Researcher: The surface our antibody Fv covers combines loops, strands and an acidic patch on a DUF6488 family protein from Chitinimonas, possibly a single domain of it.

Target: MKLWKQTLIGTLFALSTLAAHAHGNHGDEEPISKDGATARGNKVIEMLVDSKKLQLSWKMTSAKEISSRDTPNGPVWVVSYQNPAESDTAKRTLYIFLDDVGNYLGANHTGTL

Starting design: VH: EVQLQESGPSLVKPSQTLSLTCSVTGDPDTKNPWSWIRKFPGNKLEYMGYITKDGEGTYHPSLKSRISITRDTSKNQHYLQLSSVTTEDTATYYCANLRRGYWGEGTLVTVSA VL: DIVLTQSPATLSVTPGDSVSLSCRASQSVGNLLHWYQQKSHESPRLLIKYVSRLLSGIPSRFSGSGSGTDFTLSINSVETEDFGMYFCQQGLQPPYTFGGGTKLEIK

Modeller: Both antibody chains surround the target's Pro72–Asn73 loop, and the light chain extends to Asp99, Asp100 and Leu105. H: and L: mark heavy and light chain residues, numbered sequentially along each chain; unprefixed residues are the target's. Every structure and outcome here is predicted, with no binding measured. Each trial is compared with the template, the best design so far.

Researcher: H:Lys53 in CDR-H2 forms a salt bridge with Asp70. How does H:K53R affect the favourability of binding?

Modeller: It is essentially unaffected in the prediction, so the template stays. The pose shifts, a backbone hydrogen bond to Asp70 replaces the bridge, and L:Arg53 loses Val101. The bridge seems replaceable.

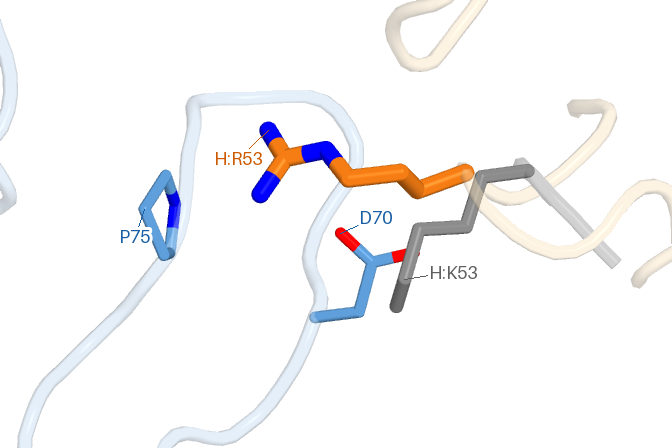
H:K53R beside Asp70 and Pro75, with the old side chain gray, the new one orange and target residues blue. The close-ups each come from a single predicted structure, whose polar contacts are dashed; the text counts only contacts that most of the models share.

Researcher: L:Gly30 in CDR-L1 has no steady target contact. Does L:G30L tend to improve or spoil binding?

Modeller: It improves predicted binding and joins the template. In a shifted pose, leucine rests against Phe97 and Gly106, probably burying nonpolar strand surface that glycine cannot reach.

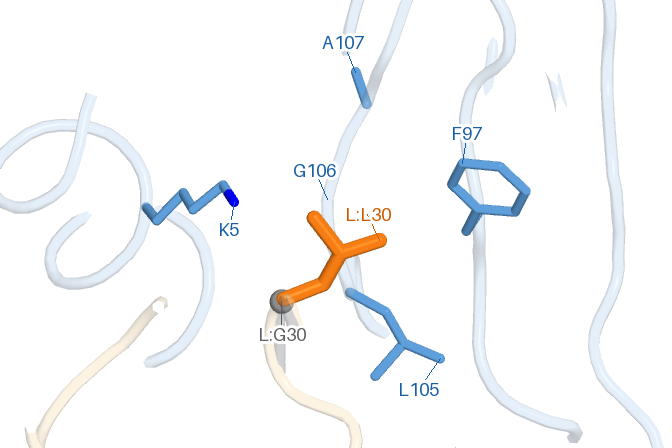
L:G30L near Phe97, Leu105 and Gly106, with the old binder overlaid on the new pose.

Researcher: H:Pro33 in CDR-H1 lies against Pro72. What is your verdict on H:P33L?

Modeller: Favourable; modelled binding goes up, and we carry it forward. The pose adjusts, and leucine touches Asp70 and Thr71 as well as Pro72. Its longer reach likely cradles more of the loop.

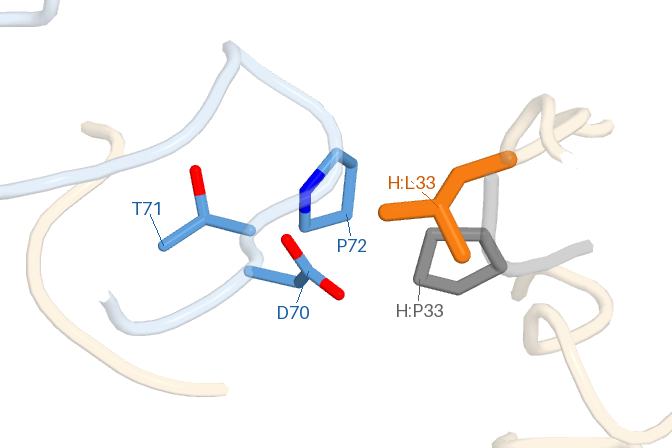
H:P33L with Asp70, Thr71 and Pro72.

Researcher: In this template, L:Leu30 leans on Phe97. Does L:L30F damage the interface?

Modeller: Yes, predicted binding suffers, so leucine stays. The binder moves, and phenylalanine meets Gly106 and Leu113 but loses Phe97. This site seems to suit a branched side chain better than a bulky, rigid ring.

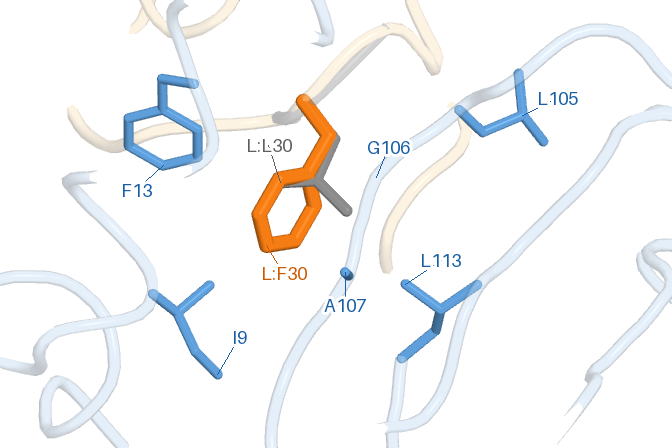
L:L30F near Gly106 and Leu113, with the old binder overlaid on the new pose.

Researcher: L:Leu55 in CDR-L2 makes no consistent target contact. Which binds more tightly, L:L55R or the template?

Modeller: Neither; their predictions look equivalent, and the template stands. Despite a change of pose, arginine finds no steady partner, so its charge probably goes unused.

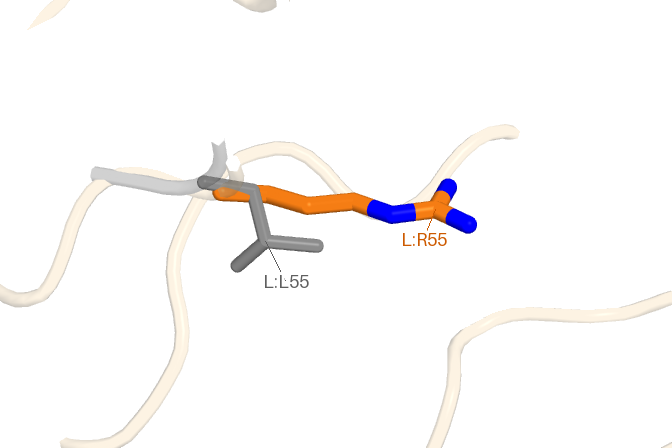
L:L55R, with the old binder overlaid on the new pose and no target residue close enough to show.

Researcher: H:Tyr102 in CDR-H3 only grazes Asp28. What does H:Y102F do to binding?

Modeller: Computed binding is about level, so we retain tyrosine. The pose shifts and phenylalanine brushes His26 instead. At this fringe, the hydroxyl appears to matter little.

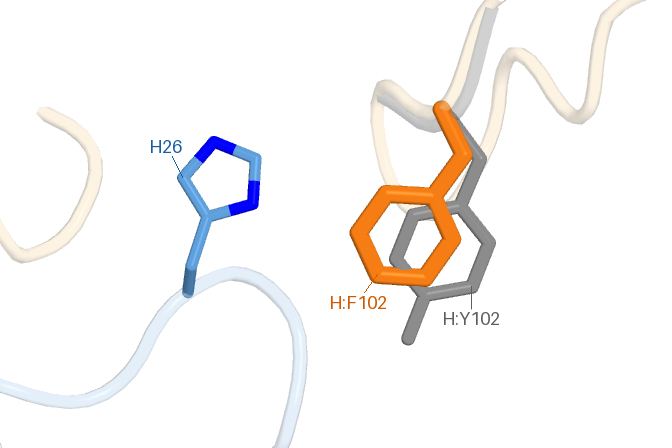
H:Y102F near His26, with the old binder overlaid on the new pose.

Researcher: Back at L:Leu55, still without a steady partner, does L:L55M help or hurt?

Modeller: Neither, by the prediction, and leucine remains. The pose moves, but methionine also fails to engage. Charged or nonpolar, this position seems too remote to contribute.

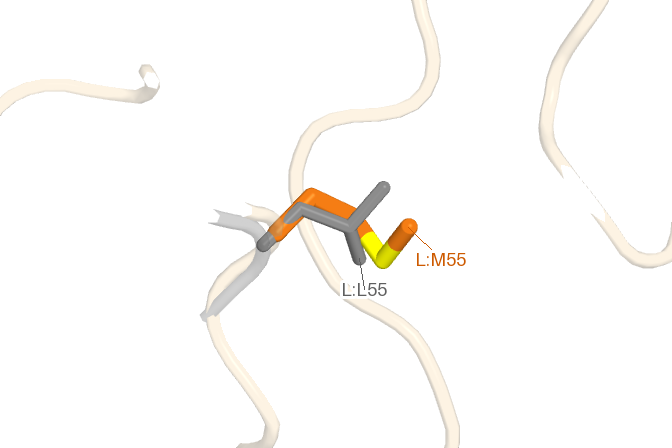
L:L55M, with the old binder overlaid on the new pose and no target residue within drawing range.

Researcher: L:Gln89 in CDR-L3 hydrogen-bonds to Asn73. How do you judge L:Q89H?

Modeller: Neutral; expected binding is flat, so glutamine stays. Histidine keeps the bond through a shift in pose, suggesting that either polar side chain can serve Asn73.

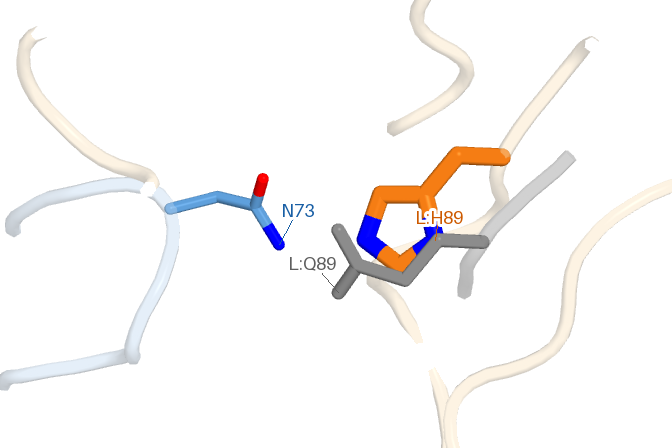
L:Q89H beside Asn73.

Researcher: L:Leu92, also in CDR-L3, touches Leu113. Does L:L92V harm the interface?

Modeller: No, predicted binding holds, and the template is unchanged. In the altered pose, valine still reaches Leu113, while L:Gln93 gains a hydrogen bond to that residue's backbone. The smaller hydrophobe seems sufficient, and the extra bond brings no evident benefit.

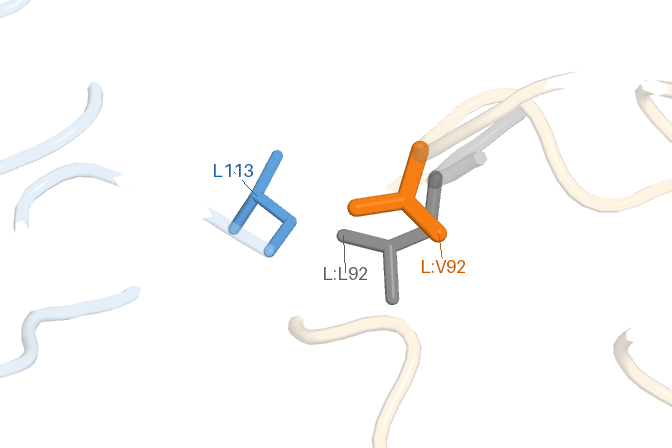
L:L92V beside Leu113.

Researcher: L:Tyr96 in CDR-L3 sits against Pro72. Is L:Y96L or the template the tighter binder?

Modeller: The template is predicted to be, so we keep it. The pose changes, yet leucine still touches Pro72, so contacts alone don't explain the loss. Aromatic faces stack well on proline rings, which leucine may be unable to match.

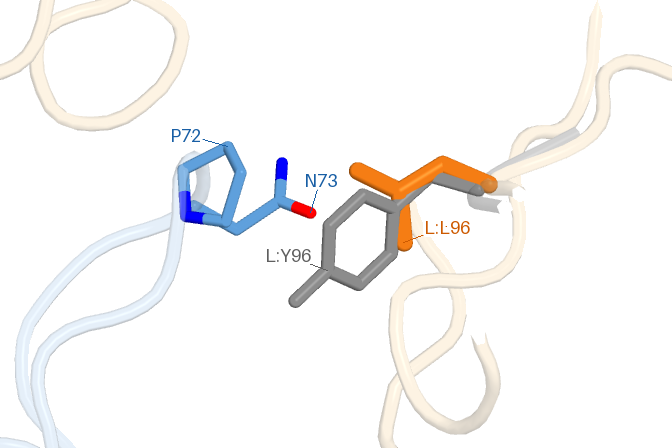
L:Y96L near Pro72 and Asn73, with the old binder overlaid on the new pose.

Researcher: L:Leu32 in CDR-L1 currently rests on Leu105. How does binding respond to L:L32F?

Modeller: Predicted affinity goes up, and the mutation enters the template. As the binder repositions, the ring contacts Val76, Phe97, Leu105 and Leu113, and L:Leu30 regains Gly106. The broader side chain probably fills this hydrophobic patch more completely.

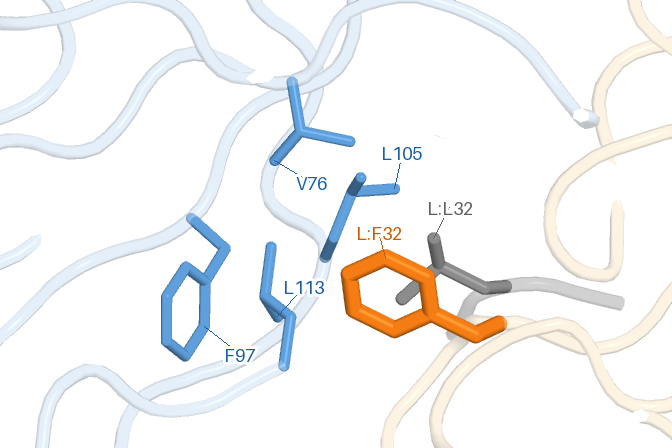
L:L32F with Val76, Phe97, Leu105 and Leu113.

Researcher: H:Gly55 in CDR-H2 lacks a steady target contact. Does H:G55D improve or spoil binding?

Modeller: It seems to do neither in the model, so glycine stays. Aspartate finds no lasting partner either, presumably leaving its charge in solvent.

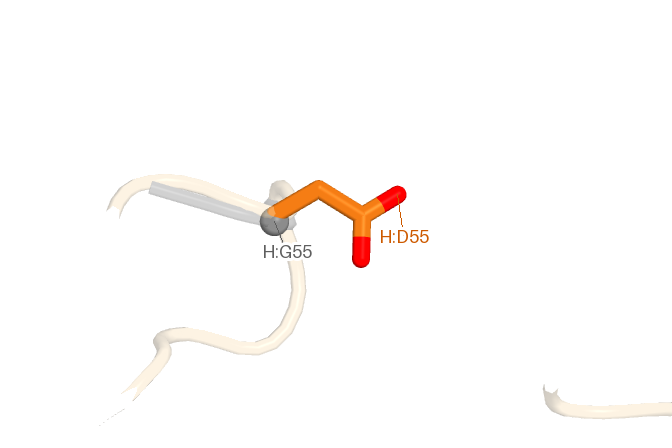
H:G55D, with the old binder overlaid on the new pose and no target residue near enough to show.

Researcher: L:Asn31 in CDR-L1 hydrogen-bonds to Tyr104's backbone, lies against Leu105 and shares a backbone-to-backbone hydrogen bond with it. Your verdict on L:N31G?

Modeller: Neutral for predicted binding, so we keep asparagine. Only the backbone bond with Leu105 survives. That bond needs no side chain, which may explain the tolerance.

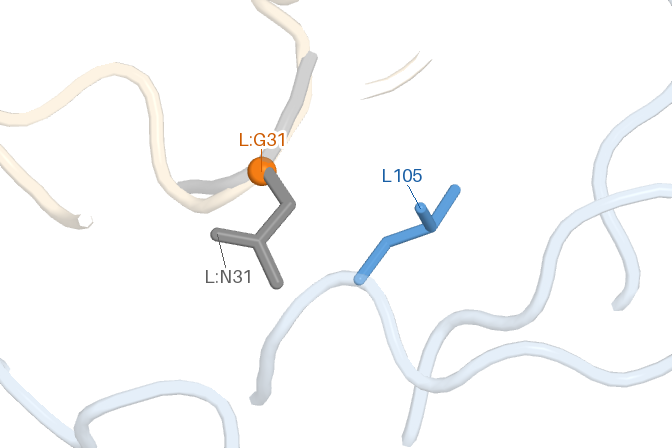
L:N31G beside Leu105, with the old binder overlaid on the new pose.

Researcher: L:Ser56 in CDR-L2 has no regular contact with the target. Does L:S56Y damage binding?

Modeller: No, modelled binding holds without improving, so serine remains. Tyrosine reaches His26 and Gly27, but that polar, possibly flexible stretch may offer little to bury.

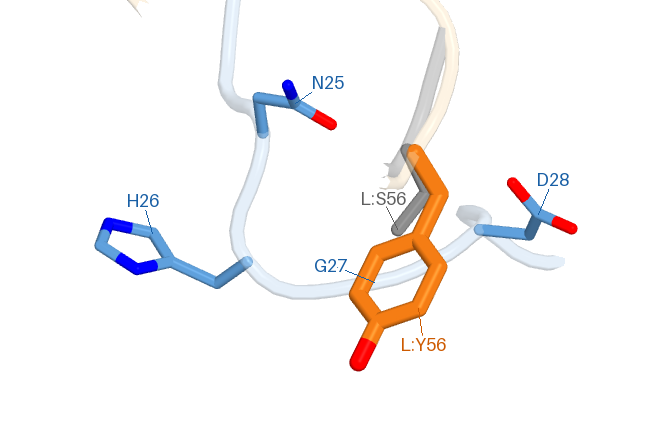
L:S56Y near His26 and Gly27, with the old binder overlaid on the new pose.

Researcher: H:Ser35 in CDR-H1 just skims Pro72. Which binds more tightly, H:S35T or the template?

Modeller: They look equivalent in the prediction, and the template stands. Threonine also only skims Pro72, so its extra methyl apparently adds little packing.

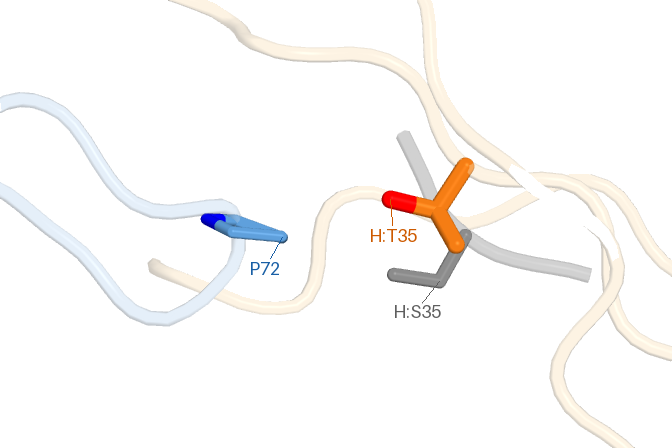
H:S35T near Pro72.

Researcher: Which design is best overall?

Modeller: The one combining L:G30L, H:P33L and L:L32F. It is predicted to bind far better than the start, with a confidently modelled interface.

Its sequence: VH: EVQLQESGPSLVKPSQTLSLTCSVTGDPDTKNLWSWIRKFPGNKLEYMGYITKDGEGTYHPSLKSRISITRDTSKNQHYLQLSSVTTEDTATYYCANLRRGYWGEGTLVTVSA VL: DIVLTQSPATLSVTPGDSVSLSCRASQSVLNFLHWYQQKSHESPRLLIKYVSRLLSGIPSRFSGSGSGTDFTLSINSVETEDFGMYFCQQGLQPPYTFGGGTKLEIK

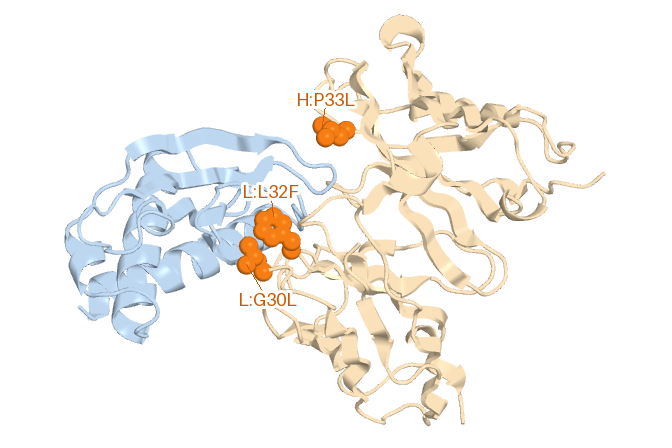
The final complex, with the target pale blue, the binder pale orange and side chains differing from the start as orange spheres.

Researcher: What does this target want from a binder?

Modeller: The predictions favor close nonpolar packing in two places. Around the target's Pro72, that means leucine at H:33 and tyrosine at L:96, alongside H:Tyr47, H:Tyr50 and H:Leu98. Over its Val76, Phe97, Leu105 and Leu113 patch, it means phenylalanine at L:32, with leucine at L:30 against Phe97.

Polar contacts frame this packing. Glutamine or histidine at L:89 bonds to Asn73, and the backbones of H:Arg99 and L:Asn31 bond to Pro72 and Leu105. H:Lys53, where arginine is tolerated, pairs with Asp70. L:Arg53 pairs with Asp99 and Asp100, though no trial tests it.

The predictions argue against phenylalanine at L:30 and leucine at L:96, so shape appears to matter as much as hydrophobicity. They show no reward for adding charge at L:55 or H:55, away from the target, or for reaching toward its His26 and Gly27.